User: I want to learn what makes a nanobody better against one target, a DUF4265 domain-containing protein from Bacteroidota. Here are the two chains, each numbered by simple counting from its first residue, not by an antibody scheme.
Target: MTNNWEEIKWIFEPDGTLRDIYVENVDIEDWKILIDHLNANHIVKYGPSDDNQIINKIDKNYLIQLLTDVTGKLELKTVAIIIDDIIINTHFFTINEIEFDIEPEEISSVEDYEKVLSFMNEISQVLNKQLILTGENQIQFPLVRIEFSKNLIEALTKKDAEKLWK
Starting nanobody: EVQLVESGGGLVQAGGSLRLSCVASGISSSLRTMAWYRQPPGNERDWVATIGKRRRSYADSVKGRFTVSRDNAKNTLYLQMNSLEPEDTATYYCWDFRNFIWGQGTLVTVSS

Modelled complex:
Amino acid sequence: MTNNWEEIKWIFEPDGTLRDIYVENVDIEDWKILIDHLNANHIVKYGPSDDNQIINKIDKNYLIQLLTDVTGKLELKTVAIIIDDIIINTHFFTINEIEFDIEPEEISSVEDYEKVLSFMNEISQVLNKQLILTGENQIQFPLVRIEFSKNLIEALTKKDAEKLWK
Amino acid sequence: EVQLVESGGGLVQAGGSLRLSCVASGISSSLRTMAWYRQPPGNERDWVATIGKRRRSYADSVKGRFTVSRDNAKNTLYLQMNSLEPEDTATYYCWDFRNFIWGQGTLVTVSS
Repeated sequence: MTNNWEEIKWIFEPDGTLRDIYVENVDIEDWKILIDHLNANHIVKYGPSDDNQIINKIDKNYLIQLLTDVTGKLELKTVAIIIDDIIINTHFFTINEIEFDIEPEEISSVEDYEKVLSFMNEISQVLNKQLILTGENQIQFPLVRIEFSKNLIEALTKKDAEKLWK
Repeated sequence: EVQLVESGGGLVQAGGSLRLSCVASGISSSLRTMAWYRQPPGNERDWVATIGKRRRSYADSVKGRFTVSRDNAKNTLYLQMNSLEPEDTATYYCWDFRNFIWGQGTLVTVSS
């Protein structure tokens, strides 16, 4: 179930790329639930804004417009979720997929990893959906899987990863 | 610590061109989404252009005249500004969506 940090810390070794967290098969109602949850339960930055040092409230109505905009003319906004020294960014690229990213350099201990798992499990509960953590832009290659309703927490060990690669 | 430094601003006559640069330092991962904004004297910052993972987008006022681009090997964002008009006079800022940080700005003055 829960893996030893030494066996899975390879997932977060810095390599010049980010790590992505995905929720697939979502719709606009899932987005509304997520945005409300973040506003109510997390310290967030929403920007760009003139004062990027102050915790902001997410403008839900604008983000829904942005997600549904087919013209490509609307100004992009993003949300940073602050969990101690860990920044989890969420982006509003498409209705069908929720994407977060994290900086692997910020995940240097089992305690940091547990904060990321806790966040993923929380979002899984709120949306009633599976979350996966992957390498940058690697949605087909899950490294961590979390699904709250199934008590699922799986992380690919270094040993198992080596078996998958020639 | 991530820092953004803009350069390439200056005085140019209407109809002219300038190329702005924004050099990012202190980054540990690839830059994904970045943008240019501008602040005309005495006014709020206005969005100019965004370059993202899969697309570029532009404010209506600059579309067809300005081009945003990026050189990842140099961690540098560019704004090519053509057919400049006096209304383009502003301090131009770059923005990094990952780190939620502004550059210090570079002044562009377009004279008639």
How does the starting design sit?

Model: Everything here, poses and verdicts alike, comes from structure prediction; none of it is measured. In the model, all three binder loops engage. In CDR1, Ser28, Ser29 and Ser30 hydrogen-bond around the target's Gly16, Thr17, Glu103 and Glu105, while Arg32 forms salt bridges with target Asp20, Glu99 and Glu136. In CDR2, Lys53 pairs with target Glu99. In CDR3, Arg98 pairs with target Asp101, and Phe97 and Phe100 lie against target loops around Pro48, Thr78 and Lys45 to Gly47. Framework residues Tyr37, Trp47 and Asp60 add contacts near target Lys73 to Glu75.

User: Take CDR3 first. What about Arg98→Ser with Phe100→Gln?

Model: Arg98 holds target Asp101 by charge and hydrogen-bonds to Asn89 and the backbone of Ile87. Phe100 covers the target's Lys45 to Gly47 and Thr78 to Ala80. With both replaced, the modelled interface deteriorates sharply. The binder can no longer be placed with confidence, so no new contacts can be read. Losing a charge and an aromatic ring together probably explains it, but the pair can't be separated.

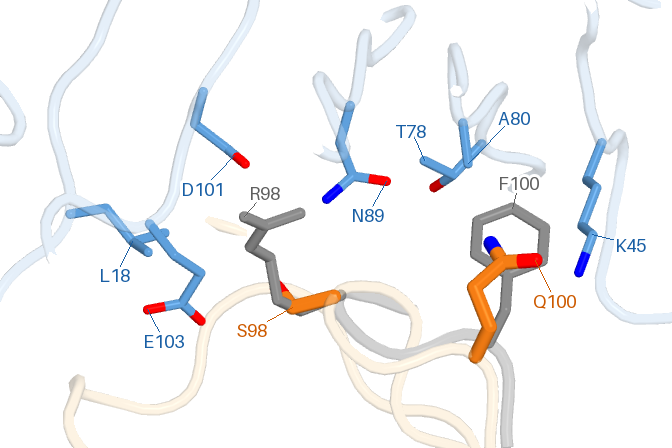
Close-up of Arg98→Ser and Phe100→Gln, old side chains gray, new ones orange and target residues blue, including Lys45, Ala80, Asn89 and Asp101. Only one of the repeated predictions is pictured each time, with dashes for its possible hydrogen bonds; a bond that most other predictions lack is treated as absent in the text.

User: And Ser28→Glu with Phe97→Leu, on the same parent?

Model: Ser28 hydrogen-bonds to target Glu103 and Glu105; Phe97 rests on Pro48, Leu76, Lys77 and Thr78. This variant is expected to reduce affinity. Glu28 makes only glancing contact with the two glutamates, and Leu97 loses Leu76. Placing a negative charge beside negative residues is a plausible cost, though Leu97 may share the blame.

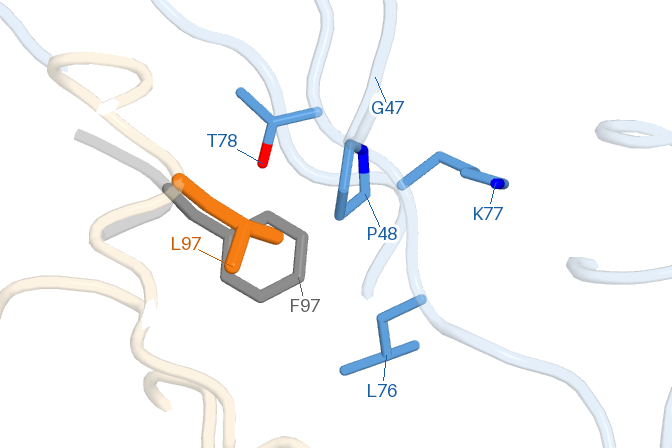
Close-up of Phe97→Leu near target Pro48, Leu76, Lys77 and Thr78.

User: In CDR2, what do Lys53→Met and Ser57→Thr do?

Model: Lys53 has its salt bridge with target Glu99 and also bonds to Asn137, while Ser57 only grazes Gly72. The modelled interface deteriorates. Met53 is left with faint contact to target Glu136 and Asn137, and Thr57 is no closer than Ser57 was. The likely reason is that methionine can't supply the lost positive charge.

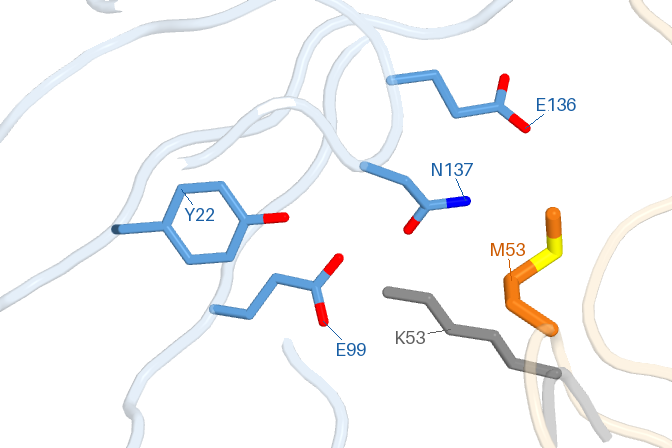
Close-up of Lys53→Met near target Glu99, Glu136 and Asn137.

User: Now three at once: Thr33→Ile, Gly52→Val and Ile101→Val?

Model: None of the old residues does much: Thr33 skims target Leu76 and Phe93, Ile101 skims Asn52, and Gly52 has no steady contact. Here the modelled interface improves, and this variant becomes the parent. Ile33 now lies against target Thr78, Asn89 and His91, and Val52 against Leu76, His91 and Phe93; Val101 touches nothing steadily. The pose shifts too, and Lys53 gains a salt bridge with Asp101. Added nonpolar bulk may help, but the three changes can't be ranked.

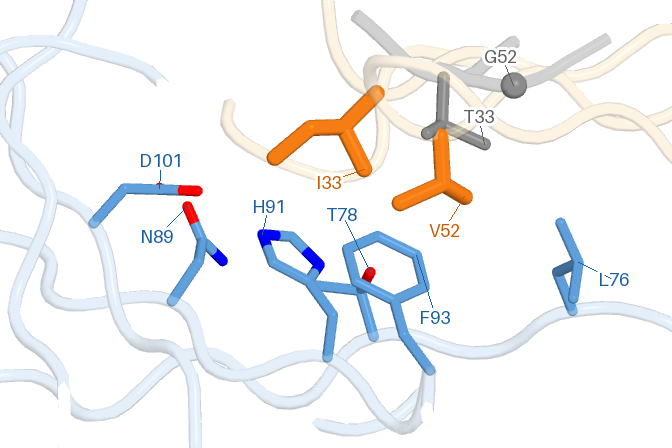
Close-up of Thr33→Ile and Gly52→Val near target Leu76, Thr78, His91 and Phe93.

User: What if the new residue 33 changes again, Ile33→His, alone?

Model: Ile33 contacts target Thr78, Asn89 and His91 without any polar bond. The single change is expected to enhance affinity, and it is carried forward. His33 keeps those neighbors, adds Leu18 and hydrogen-bonds to target Asp101. A polar ring that can satisfy an acid while still filling space probably suits this spot better than a purely nonpolar chain.

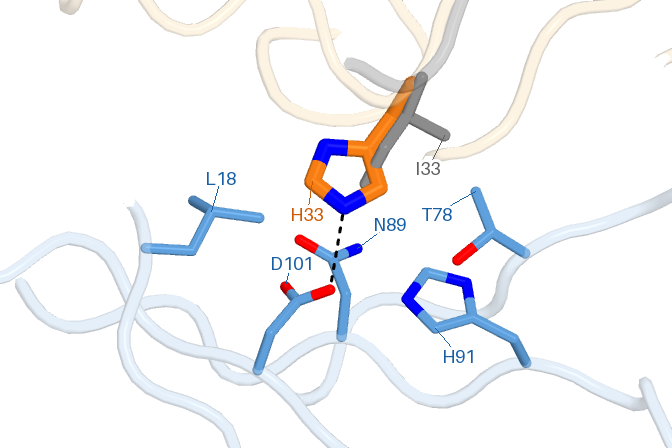
Close-up of Ile33→His near target Leu18, Asn89, His91 and Asp101.

User: Val52→Tyr, also alone?

Model: Val52 sits against target His91 and Phe93. Swapping it makes the modelled interface deteriorate sharply, so the parent stays. Tyr52 does gain hydrogen bonds to target His91, Glu99 and Asp101. But the pose shifts, and His33 loses its own bond to Asp101. The larger side chain may simply be too big here, so its new bonds come at the expense of others.

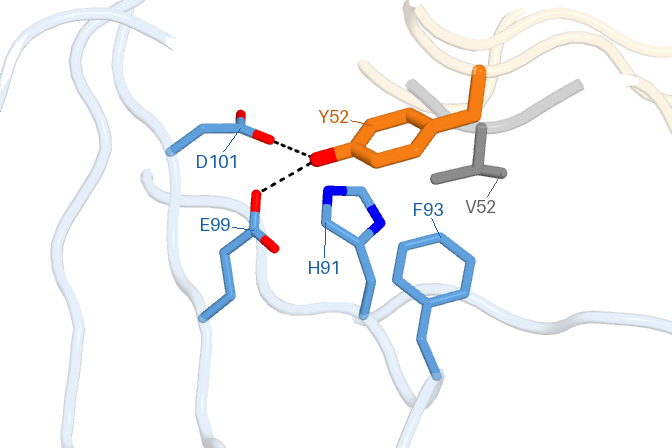
Close-up of Val52→Tyr near target His91, Phe93, Glu99 and Asp101.

User: How about Arg54→Gly with Arg55→Lys?

Model: In the parent, Arg54 pairs with target Glu99, bonds to Asn137 and touches Phe93. Arg55 lies on Phe93 and bonds to its backbone. Affinity is expected to fall. Gly54 reaches nothing, while Lys55 still covers Phe93 but lacks the backbone bond. Glycine has no side chain to replace what Arg54 did, which is the likelier loss, though the changes are not tested apart.

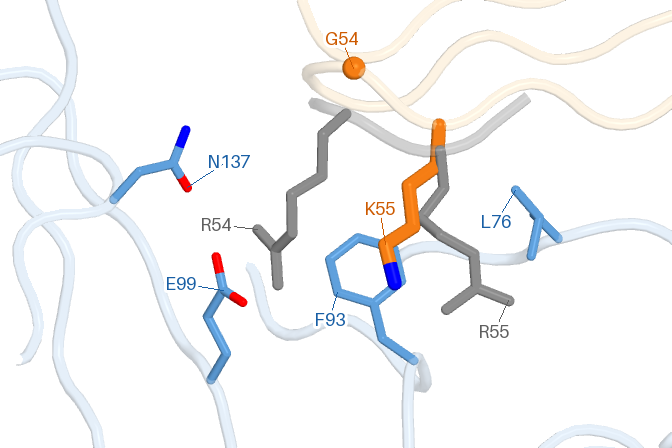
Close-up of Arg54→Gly and Arg55→Lys near target Phe93, Glu99 and Asn137.

User: Then Lys53→Gln, Phe97→Thr and Phe100→Trp?

Model: Lys53 now has salt bridges with target Asp20, Glu99 and Asp101. Phe97 rests on Thr78, and Phe100 on Lys45, Tyr46, Ile54 and Ala80. The three changes together bring a steep decline in the modelled interface. Gln53 keeps only hydrogen bonds to Asp20 and Glu99, Thr97 hardly meets Thr78, and Trp100 retains most of its patch. The missing charge at 53 is a reasonable suspect, not a proven one.

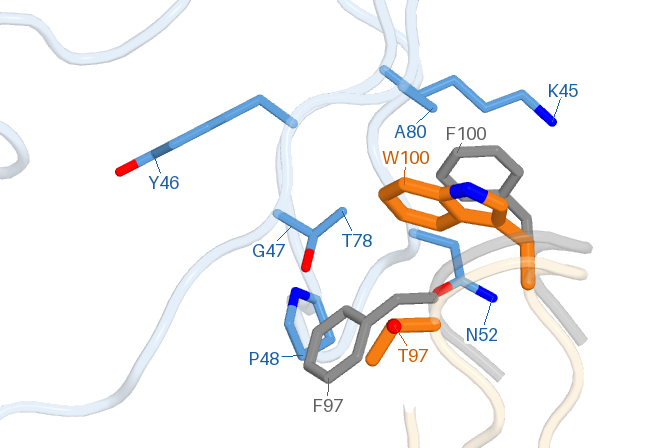
Close-up of Phe97→Thr and Phe100→Trp near target Lys45, Tyr46, Thr78 and Ala80.

User: Lys53→Tyr with Arg54→Asn?

Model: The old pair is the same Lys53 among target acids and Arg54 on Glu99 and Asn137. The result is a weaker modelled interface. Tyr53 touches target Leu18, Phe93 and Glu136 and hydrogen-bonds to Asp20 and Asp101, but Asn54 has no steady contact. Two positive charges are gone from an acidic patch, and hydrogen bonds probably don't make up for them.

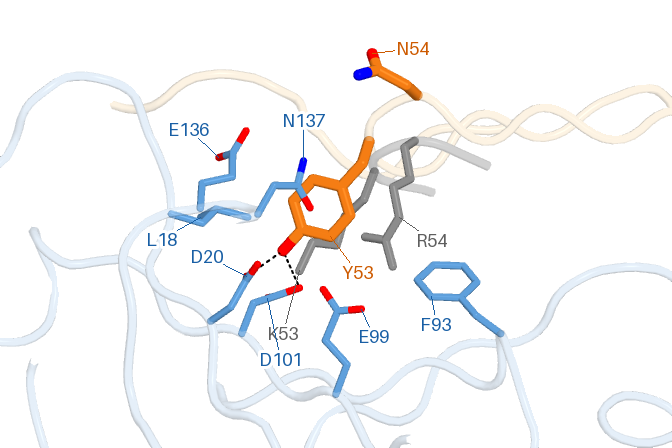
Close-up of Lys53→Tyr and Arg54→Asn near target Asp20, Glu99, Asp101 and Glu136.

User: And smaller residues there, Lys53→Thr and Arg54→Gly?

Model: Those same salt bridges to target Asp20, Glu99 and Asp101 are at stake. Again the variant is expected to reduce affinity. Thr53 only brushes Leu18, His91, Phe93 and Asp101, and Gly54 contacts nothing. Both replacements are short and uncharged, which fits the loss.

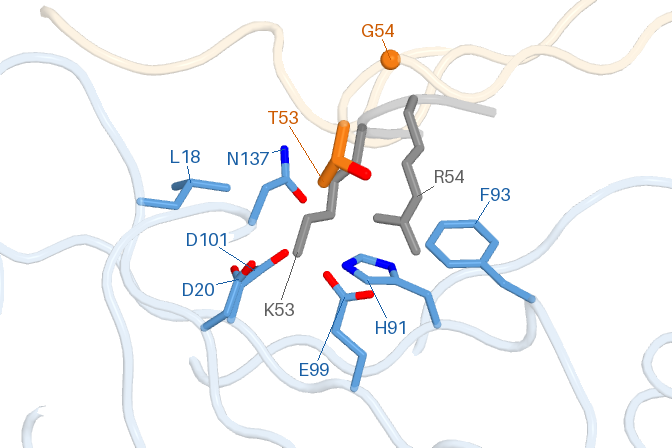
Close-up of Lys53→Thr and Arg54→Gly near target Asp20, Phe93, Glu99 and Asp101.

User: Ser28→Asn, Arg54→Met and Phe100→Asn?

Model: Ser28 has slight contact with target Glu103 and Glu105, Arg54 has its Glu99 salt bridge, and Phe100 covers Lys45, Tyr46, Ile54 and Ala80. The modelled interface deteriorates. Asn100 keeps only Lys45, Met54 grazes Asn137, and Asn28 grazes Glu105. A small polar chain likely can't fill the space of the aromatic, but Arg54's lost charge may matter as well.

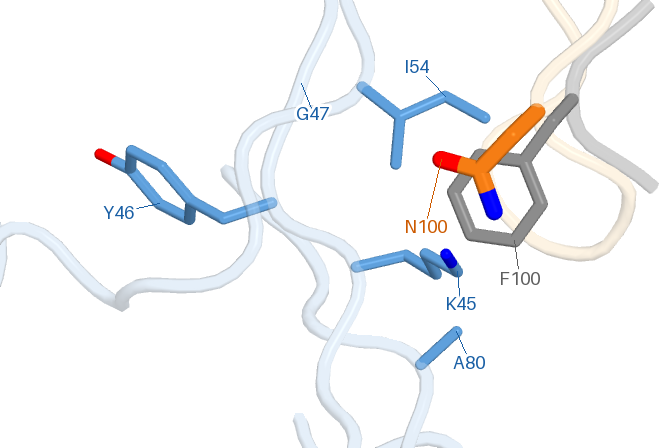
Close-up of Phe100→Asn near target Lys45, Tyr46, Ile54 and Ala80.

User: Ser30→Ala, Arg55→Phe and Ser57→Asp?

Model: Ser30 hydrogen-bonds to target Glu103, Arg55 covers Phe93 and bonds to its backbone, and Ser57 touches Leu76. Predicted affinity is essentially unchanged, so the parent stays. Ala30 loses the bond, yet Phe55 still covers Phe93 and Asp57 still touches Leu76. The kept contacts may balance the lost ones.

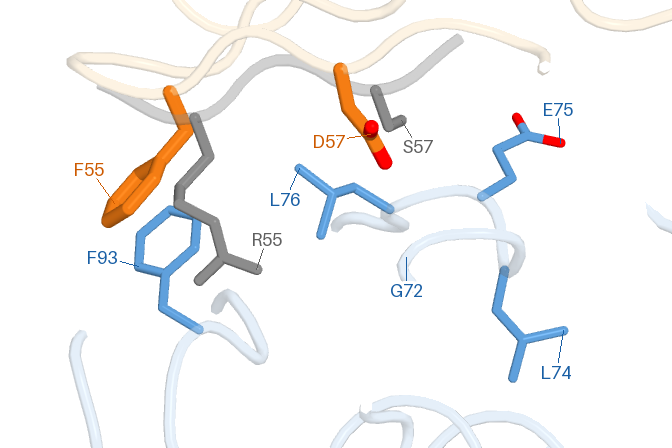
Close-up of Arg55→Phe and Ser57→Asp near target Leu76 and Phe93.

User: Ser28→Pro, Arg56→Tyr and Arg98→Leu?

Model: Ser28 and Arg56 make only slight contacts. Arg98 does far more: a salt bridge with target Glu106 and hydrogen bonds to Asn89 and the backbone of Ile87. Predicted affinity drops heavily. Leu98 keeps only its contact with Ile87, Pro28 and Tyr56 have none, and the pose shifts. Leucine offers neither charge nor hydrogen bonding, the likeliest cause in this mixed variant.

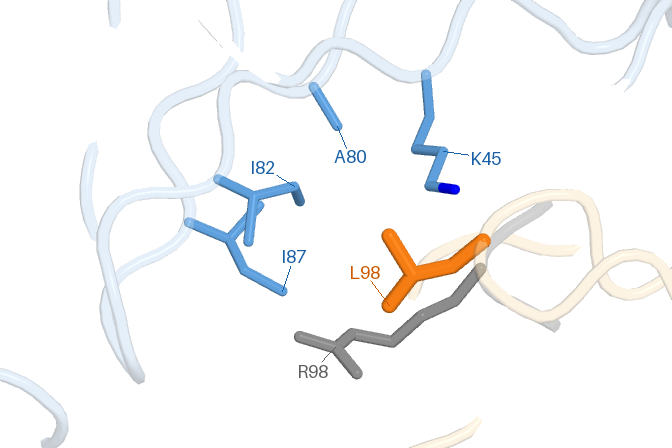
Close-up of Arg98→Leu, the old binder laid onto the new pose, near target Lys45, Ala80 and Ile87.

User: Ser29→Phe with Asn99→Tyr?

Model: Neither old residue has a steady contact with the target in the parent. The modelled interface improves, and this variant becomes the parent. Phe29 now lies against target Glu103 and Glu105, and Tyr99 against Ile87. Ser30 loses its bond to Glu103, evidently an affordable loss. Two larger aromatic chains probably add contact surface, but their shares are unknown.

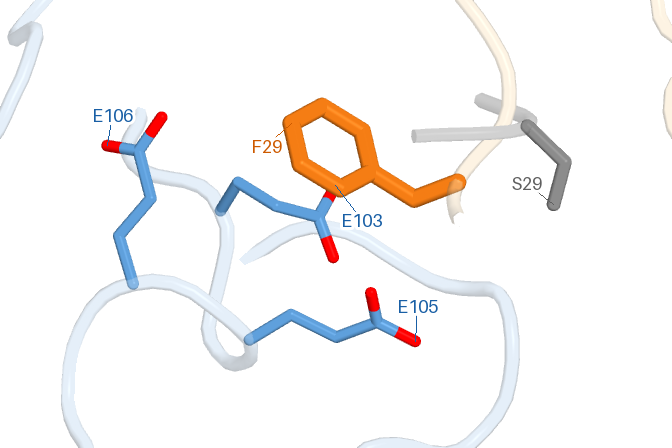
Close-up of Ser29→Phe near target Glu103, Glu105 and Glu106.

User: Arg32→Tyr and Phe97→Asp?

Model: Arg32 touches target Leu18 and has a salt bridge with Glu136, while Phe97 rests on Thr78. This variant is expected to reduce affinity. Tyr32 still meets Leu18 and hydrogen-bonds to Glu136, but Asp97 has only a faint touch on Gly47. The losses of charge at 32 and of the aromatic at 97 are both candidates.

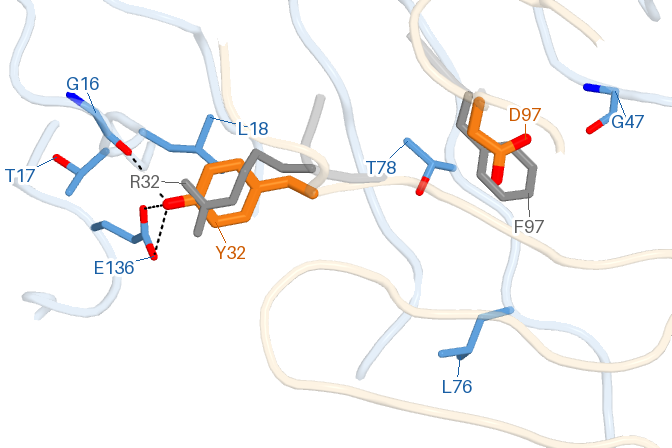
Close-up of Arg32→Tyr and Phe97→Asp near target Leu18, Gly47, Thr78 and Glu136.

User: Ser57→Leu with Arg98→Asn?

Model: Ser57 touches target Leu76, and Arg98 has its Glu106 salt bridge plus bonds to Asn89 and the Ile87 backbone. The modelled interface deteriorates badly. Leu57 stays on Leu76, and Asn98 keeps Ile87 and the Asn89 bond but loses the salt bridge and the backbone bond. That points to Arg98's charge, without excluding Leu57.

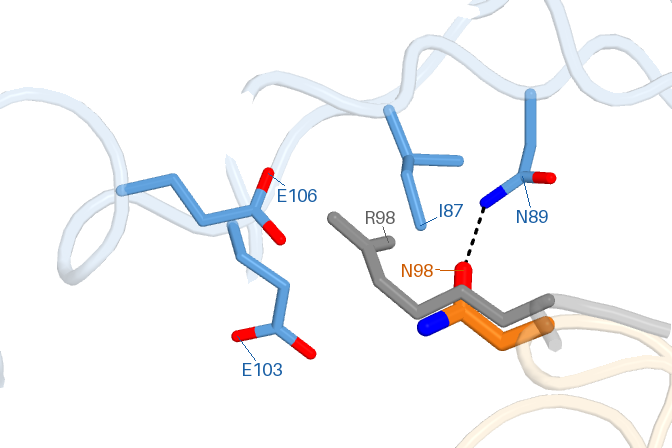
Close-up of Arg98→Asn near target Ile87, Asn89, Glu103 and Glu106.

User: His33→Ile, Thr50→Met and Arg55→Val?

Model: His33 bonds to target Asp101 and touches Asn89 and His91; Thr50 meets Leu76, and Arg55 meets Phe93. A large loss of affinity is expected. Ile33 keeps only His91, Met50 stays on Leu76, and Val55 reaches nothing. Losing the polar partner for Asp101 likely contributes, in line with the earlier single change at 33.

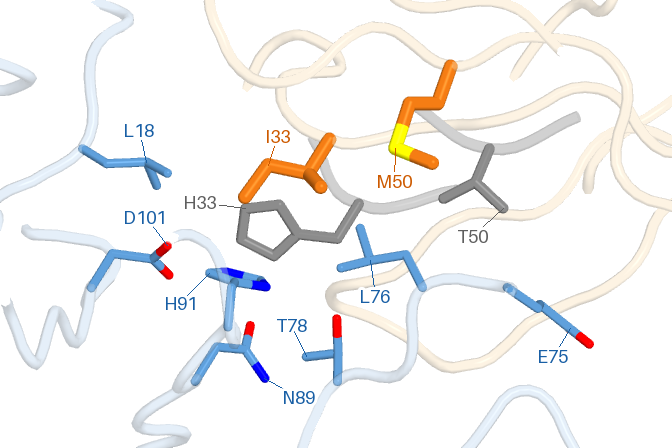
Close-up of His33→Ile and Thr50→Met near target Leu76, Asn89, His91 and Asp101.

User: Which design stands as the best?

Model: The parent carrying Phe29, His33, Val52, Tyr99 and Val101. Its modelled interface is far better than the starting one, and its pose is confident.
Best design: EVQLVESGGGLVQAGGSLRLSCVASGISFSLRHMAWYRQPPGNERDWVATIVKRRRSYADSVKGRFTVSRDNAKNTLYLQMNSLEPEDTATYYCWDFRYFVWGQGTLVTVSS

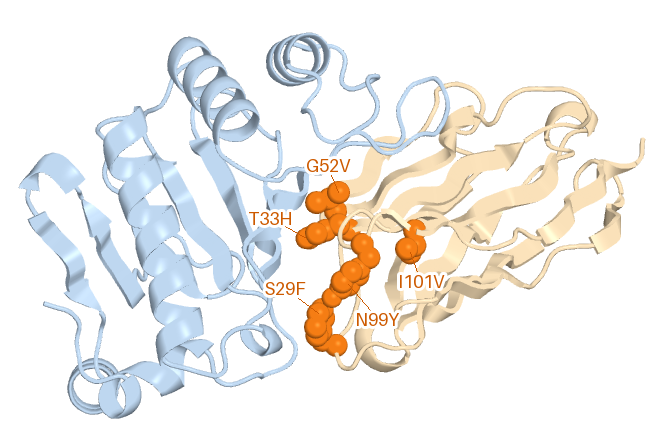
The whole final complex, target pale blue and binder pale orange, with the side chains that differ from the start as orange spheres.

User: So what does this target want from a binder?

Model: Above all, positive charge facing its acids. The predictions favor lysine at 53, near target Asp20, Glu99 and Asp101: Met, Gln, Tyr and Thr all do worse. They favor arginine at 98, near Glu106 and Asn89: Ser, Leu and Asn all do much worse. Each of those tests has companion changes, but the pattern repeats. Arg32, facing Glu136, looks useful on thinner evidence.

The clearest lessons come from single changes. Position 33 favors histidine, which bonds to Asp101, over isoleucine. Position 52 favors compact, nonpolar valine against His91 and Phe93, not tyrosine.

Aromatics seem to suit 97, beside Thr78, and 100, over Lys45 to Gly47, as well as 29 and 99, whose gains arrive together. Position 55 appears to need enough reach to cover Phe93: Lys and Phe keep that contact, Val doesn't. Arg54 is less certain, since its replacements accompany losses, yet the final model shows no steady contact for it. Ser30 and Ser57 look more forgiving.

Avoid stripping charge from 53 or 98, placing an acid at 28 beside Glu103 and Glu105, or counting new hydrogen bonds as gains when the pose moves to make them.